The target is a DUF7674 domain-containing protein from Streptomyces, possibly a single domain of it. The site is a mostly helical surface with a short adjoining loop, and the binder was an antibody Fv. All structures and changes in binding described here were computed, not measured.

Target sequence: MVSRARTRRKALDVLERVQATGSQEDRTAVVTGFLEVLLMAADQGFDLRTVWGDLGTESRAACLALNEFWGVESPGWMRAS

Starting Fv: VH: QVQLQESGPGLVKPSETLSLTCTVSGFSISDNNWHWVRQAPGKGLEWLGVIFSFGVTFYNTPFTSRLTISVDTSKNQFSLKLSSVTAADTAVYYCARWRDSTFDHWGQGTLVTVSS VL: EIVLTQSPDFQSVTPKEKVTITCRASQSLGKRLHWYQQKPDQSPKLLIKHATTLESGIPSRFSGSGSGTDFTLTINSLEAEDAATYYCQQNYGSPITFGQGTKLEIK

In silico complex, binder last:
């Protein structure tokens, strides 16, 4: 029963690689199609902590920048390494 | 002191591409997100789009097929290209810095007229 | 798209009057509503951020109030230099939108 956590991490790693090395279009698609939706779910009660550790550095930085853009305070645990 | 300054042609022919550059001094362009806003003569402000420091762009809906915003970090500049222009694109174009959820610094604006 | 409707579109005002300008949003914004002043032939200037917070360097006669869908900018003893067009702006959702503007003239 390796499967859901490993599958989630594999998917998030693909999205992280797109954020790090992808085209402007592909990065935008990841941000609008996934990261922004994730943050909206968190605003509506989804516990973002459950997946935060599985996001890579580029994805976490994008989430912090999106919160800043939308005027949403990022809690201290999001800014900790 | 932060300064933003727009530059580019003031006259563009219909169907051609409007191209503007914003030169930023006082900050590194890679540390912020950068916006274009325009204002048709006698009209209100219209947000065109943003480029984030991580390279992602959001464009206002009417412009998604015509607008490209890009950054040149070596020159500390970001740019606007708007293709297939018409007289409706005649406006003063502003570049602006986003900070603390607001536009806290604006360029002086540059008038671009679309005319034959 | 979030529509911001300002009222009035235009107002002719006397110096030392109290002036109020309203901005109504098509959906709740919380406090993600900001105010700008634009004098003729000038760039916009930030006045109020987050509905109520006065930007550094802005005279205390300016104040902002409201949250959700109804917001107000108040100039509490108008001065001649306040003749300008005023815009509200939201950053709750994409696209970023502005109100249509409220022009104040001095009688």
């Amino acid at each position: 029963m390796v499967s859901r956590a490993r599958t989630r991490r594999k998917a998030l790693d693909v999205l992280e690689r797109v954020q790090a090395t992808g085209s402007q279009e592909d990065r935008t698609a990841v941000v609008t199609g996934f990261l922004e939706v994730l943050l909206m779910a968190a605003d509506q009660g989804f516990d973002l902590r459950t997946v935060w550790g599985d996001l890579g550095t580029e994805s976490r930085a994008a989430c912090l920048a999106l919160n800043e853009f939308w005027g949403v305070e990022s809690p201290g645990w999001m800014r900790a390494s | 002191q932060v300064q933003l300054q727009e530059s580019g042609p003031g006259l563009v022919k219909p169907s051609e591409t409007l191209s503007l550059t914003c030169t930023v001094s006082g900050f590194s362009i890679s540390d912020n997100n950068w916006h274009w806003v325009r204002q048709a003569p006698g009209k209100g402000l219209e947000w065109l789009g943003v480029i984030f420091s991580f390279g992602v762009t959001f464009y206002n809906t009417p412009f998604t097929s015509r607008l490209t915003i890009s950054v040149d970090t070596s020159k500390n500049q970001f740019s606007l290209k708007l293709s297939s222009v018409t007289a409706a694109d005649t406006a003063v174009y502003y570049c602006a810095r986003w900070r603390d959820s607001t536009f806290d610094h604006w360029g002086q604006g540059t008038l671009v007229t679309v005319s034959s | 798209e979030i529509v911001l409707t300002q009222s009035p579109d235009f107002q002719s005002v006397t110096p030392k009057e109290k002036v109020t300008i309203t901005c109504r949003a098509s959906q709740s914004l919380g406090k993600r509503l900001h105010w700008y002043q634009q004098k003729p032939d000038q760039s916009p200037k930030l006045l109020i951020k987050h509905a109520t917070t006065l930007e550094s360097g802005i005279p205390s006669r300016f104040s902002g109030s409201g949250s959700g869908t109804d917001f107000t900018l108040t100039i509490n003893s108008l001065e001649a230099e306040d003749a300008a067009t005023y815009y509200c702006q939201q950053n709750y959702g994409s696209p970023i939108t502005f109100g249509q503007g409220t022009k104040l003239e001095i009688k």

Numbering runs sequentially along each chain, with no antibody scheme. Antibody residues are marked heavy or light, and unmarked residues belong to the target.

In the starting model, the target's F69 sat among heavy H35, heavy V50, heavy F52, heavy F58, heavy W98 and light I96. CDR-H2 lay across the helices carrying V31 and L66, while the light chain met W70. Each step was made on the best design so far, called the parent.

The first step was heavy I51T + light R32V, and its affinity was estimated to be close to the parent's. Heavy position 51, in CDR-H2, gave up a glancing contact with Q24. In CDR-L1, the arginine's hydrogen bond to the W70 backbone gave way to valine packing against G71. Neither old contact seemed essential, and the starting design remained the parent.

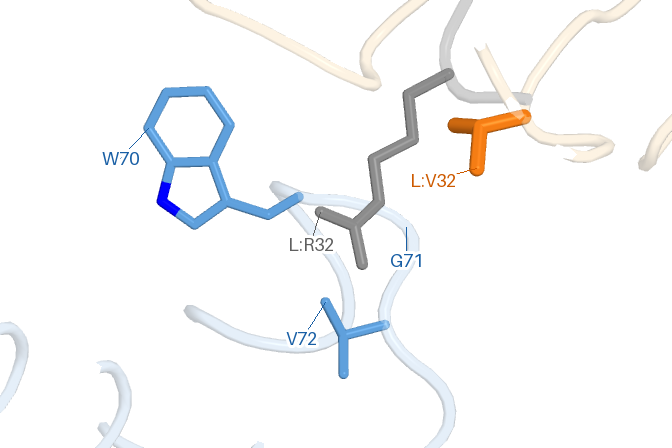
Light R32V beside target W70, G71 and V72, with the old side chain in gray, the new one in orange and target residues in blue. Each close-up shows one of several predicted models, with close polar atoms joined by dashes; the text follows the consensus of the predictions, so the two can differ.

Light S94V + light I96G, both in CDR-L3, looked like a worse binder in the prediction. The serine had rested against W70 and the isoleucine against F69, but the variant could not be placed reliably. Glycine may have removed one wall around F69 and loosened the loop, though it was not tested alone.

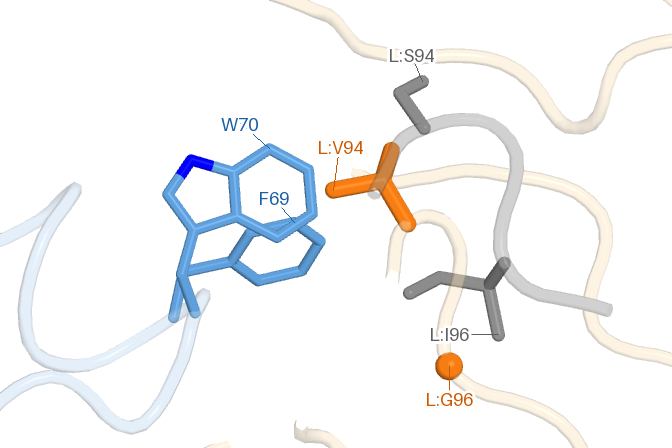
Light S94V + light I96G near target F69 and W70.

Light R32F + light G93F was predicted to reduce affinity sharply. It removed the arginine's bond to the W70 backbone and put a ring where a CDR-L3 glycine had only grazed W70. No trustworthy pose emerged, so crowding by the two rings is only a plausible explanation.

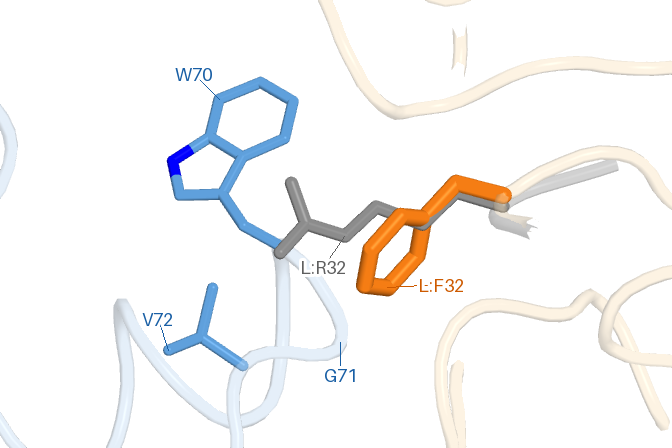
Light R32F, laid onto the parent's pose, with target W70, G71 and V72.

Heavy F58A + light L29V was computed to bind worse and was also discarded. The CDR-H2 phenylalanine had spanned V31, T32, E36, L66, F69 and W70, whereas the CDR-L1 leucine had no stable target contact. The variant's pose was uncertain, but a gap left by alanine seems the likelier cause.

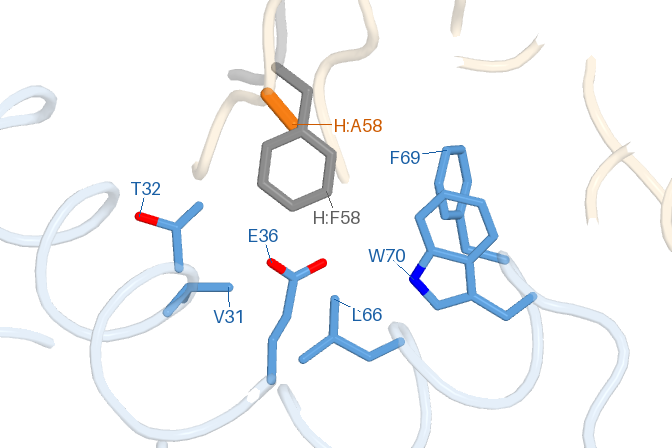
Heavy F58A with target V31, T32, E36, L66, F69 and W70.

For heavy H35F + heavy F58H + light S94L, estimated affinity was higher, and this became the parent. Phenylalanine in CDR-H1 kept the contact with F69, and leucine kept the one with W70, both offering more nonpolar surface to aromatic partners. Heavy H58 merely brushed T32, so the old ring's broad contacts were dispensable in this setting. Nearby, heavy F54 reached L66. No single replacement can take the credit.

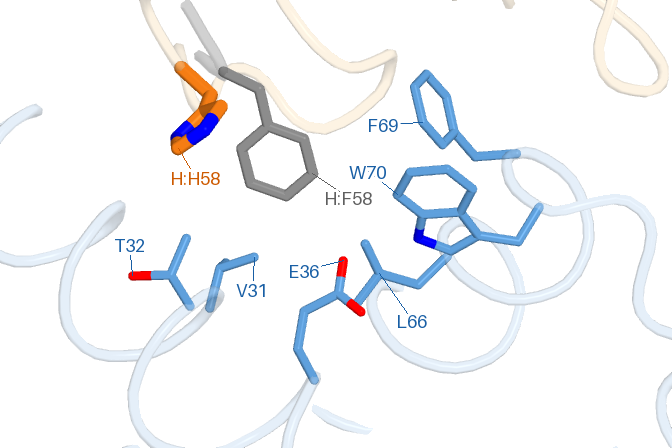
Heavy F58H with target V31, T32, E36, L66, F69 and W70.

Heavy F35H + light L94V looked neither better nor worse in the model, and the parent stayed. The restored histidine still lay against F69, and valine touched F69 as well as W70. Heavy H58 gained a hydrogen bond to E36, while heavy F54 lost V31 and L66, so gains and losses may have cancelled.

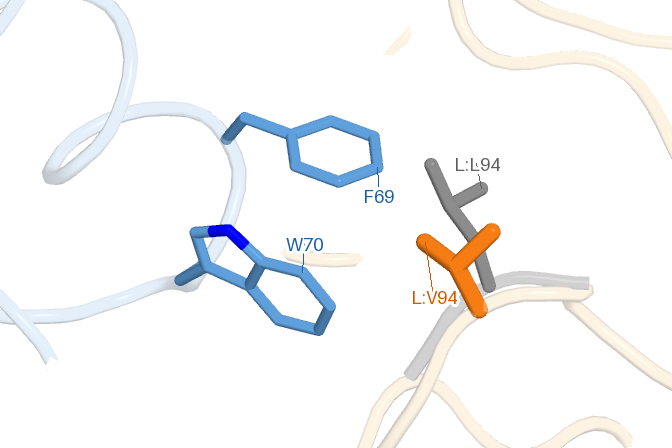
Light L94V beside target F69 and W70.

Heavy W98N, alone in CDR-H3, was predicted to enhance affinity greatly and was carried forward. Asparagine still packed against F69 but lacked the tryptophan's hydrogen bond to its backbone. Heavy D100 now formed a main-chain hydrogen bond with E68, and heavy N33 bonded to the A65 backbone, although bonds to T28 and W70 were lost. Perhaps the bulky indole had kept the loop from settling against the end of the helix.

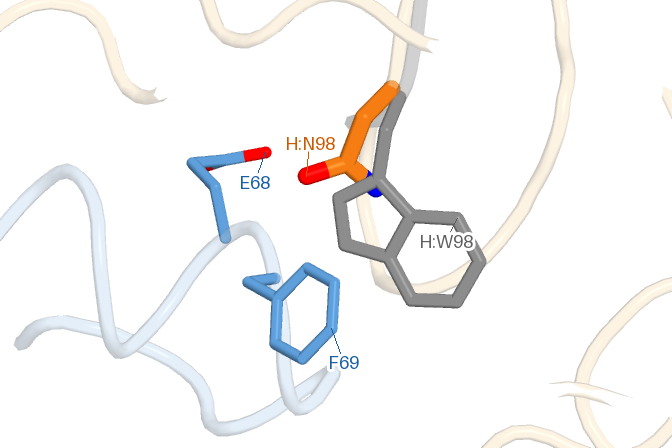
Heavy W98N near target E68 and F69, with the earlier binder laid onto the new pose.

Heavy N33H + light P95H was modelled as binding better and became the parent. In CDR-H1, histidine preserved the hydrogen bond to the A65 backbone and added packing against A65 and F69, as a polar ring can. Light position 95 made no lasting target contact before or after. That points toward the heavy replacement, though losing proline could have reshaped CDR-L3.

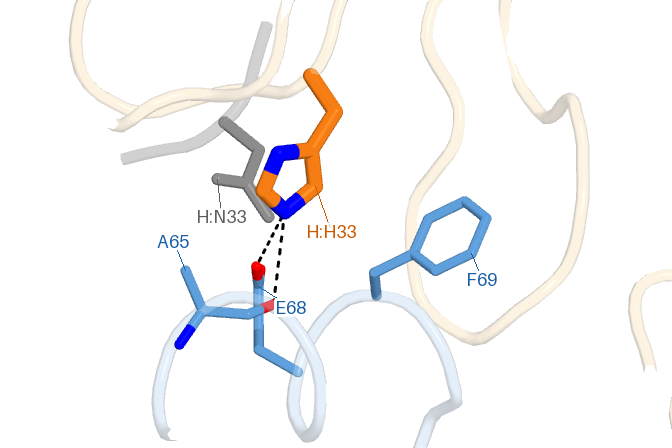
Heavy N33H with target A65, E68 and F69.

The affinity of heavy F54R was estimated to be far below the parent's. The phenylalanine had covered a hydrophobic patch formed by V31, A62, A65 and L66. Arginine left that patch to lie against A61 and form a salt bridge with E58. The ion pair apparently could not repay the lost nonpolar burial, and phenylalanine stayed.

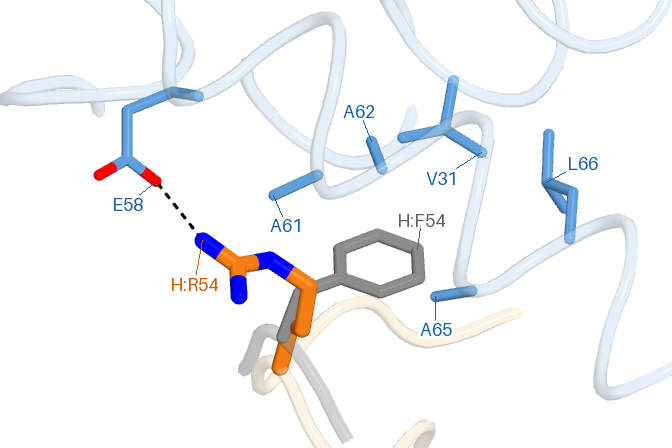
Heavy F54R among target V31, E58, A61, A62, A65 and L66.

Heavy H58V looked about as good a binder as the parent in the prediction and was not adopted. The histidine had by now settled against T32, while valine only skimmed T28 and T32. This position seemed not to need a ring.

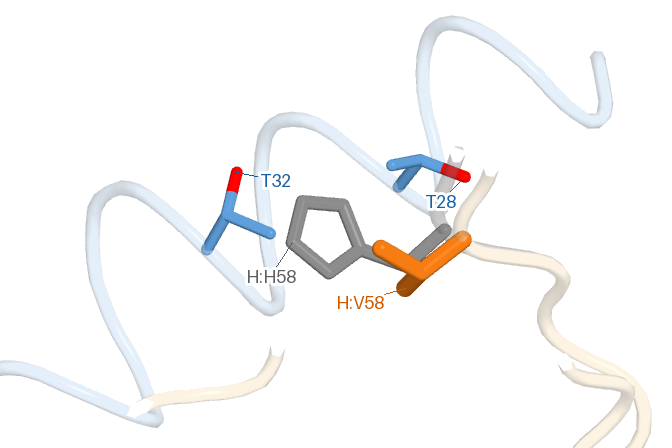
Heavy H58V beside target T28 and T32.

Heavy V56N + light R32V + light L94H was computed to be strongly affinity-reducing. In the parent, heavy V56 lay against R27, T28 and V31, and light R32 now paired with D43 and leaned on W70. Light L94 was nestled among E36, L66, F69 and W70. The variant had no dependable pose, but making two nonpolar contacts polar and removing a salt bridge could each have contributed.

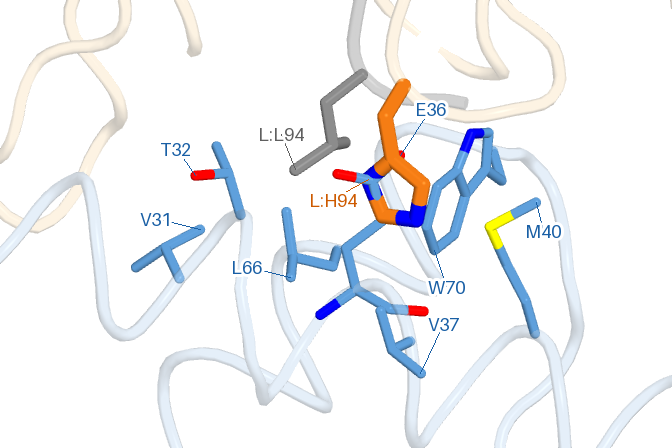
Light L94H, laid onto the parent's pose, with target residues including E36, M40, L66 and W70.

Heavy S101L + light R32G was predicted to bind far worse, again leaving the parent in place. The CDR-H3 serine had hydrogen-bonded to the backbones of F69 and W70. Leucine has no hydroxyl for the latter bond, and glycine cannot replace the arginine at D43 and W70. With the variant's placement unresolved, these remain inferences.

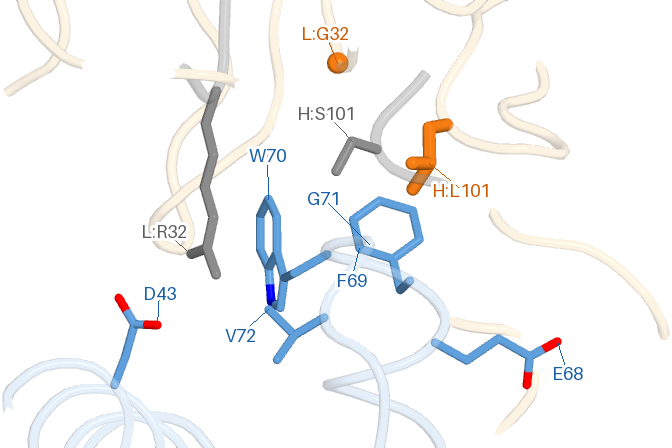
Heavy S101L + light R32G with target D43 and the stretch from E68 to V72.

For heavy H58G + heavy N98E, estimated affinity was much lower, and the pair was dropped. Glycine lost the contact with T32, while glutamate packed against F69 as asparagine had. A negative charge beside that ring and near E68 may have been costly, but so may the emptied heavy position 58.

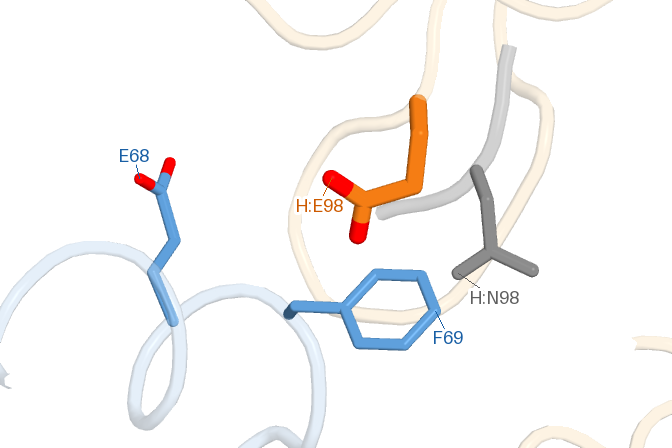
Heavy N98E beside target E68 and F69.

Light G93S looked like a better binder in the model and was kept. The glycine's backbone hydrogen bond to W70 gave way to faint contacts with E36 and M40. These contacts do not explain the gain, though serine might have steadied CDR-L3.

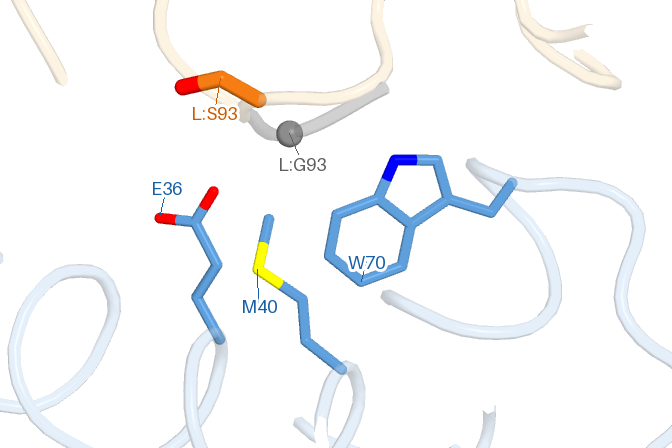
Light G93S with target E36, M40 and W70.

Heavy N98Y + heavy R99H was predicted to enhance affinity and was adopted. Tyrosine kept the packing against F69. Where arginine had only grazed E68 and F69, histidine both packed against E68 and hydrogen-bonded to it, and the backbone of heavy D100 switched its bonding from F69 to E68. The two contributions cannot be separated, but heavy position 98 evidently had room for a single aromatic ring.

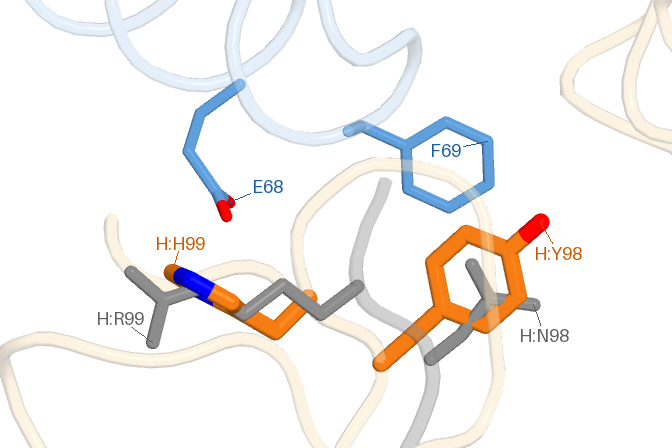
Heavy N98Y + heavy R99H beside target E68 and F69.

That variant was the best overall, predicted to bind far better than the start and with a confidently modelled interface. It carried heavy N33H + heavy H35F + heavy F58H + heavy W98Y + heavy R99H + light G93S + light S94L + light P95H.

Final Fv: VH: QVQLQESGPGLVKPSETLSLTCTVSGFSISDNHWFWVRQAPGKGLEWLGVIFSFGVTHYNTPFTSRLTISVDTSKNQFSLKLSSVTAADTAVYYCARYHDSTFDHWGQGTLVTVSS VL: EIVLTQSPDFQSVTPKEKVTITCRASQSLGKRLHWYQQKPDQSPKLLIKHATTLESGIPSRFSGSGSGTDFTLTINSLEAEDAATYYCQQNYSLHITFGQGTKLEIK

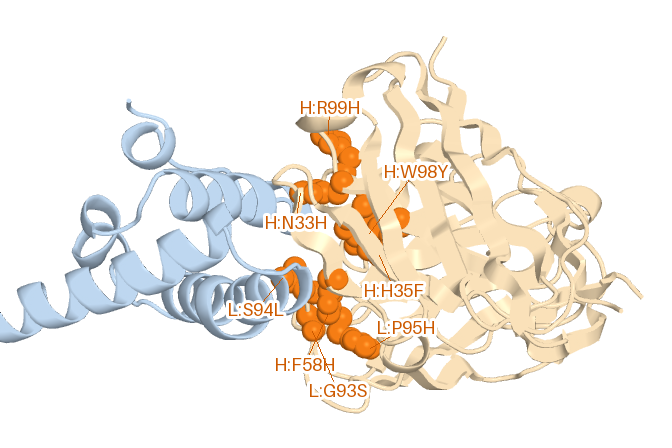
The final complex, with the target in pale blue, the binder in pale orange and side chains that differ from the start as orange spheres.

The predictions favor a binder that encloses F69 in uncharged, largely aromatic or aliphatic side chains, here heavy H33, heavy F35, heavy F52, heavy Y98, light L94 and light I96. They favor nonpolar cover across the helices, most clearly from heavy F54 and probably from heavy V56. Around this core they favor polar partners: heavy H33 for the A65 backbone, heavy H99 for E68, heavy S101 for the backbone from F69 to G71, and probably light R32 for D43. Serine is preferred to glycine at light 93, and heavy 58 accepts histidine or valine.

The clearest things to avoid are arginine at heavy 54 and tryptophan at heavy 98. Combined replacements also warn, less certainly, against glutamate at heavy 98, very small residues at heavy 58 or light 96, polar ones at heavy 56 or light 94, bulky ones at heavy 101 or light 93, and phenylalanine or glycine at light 32.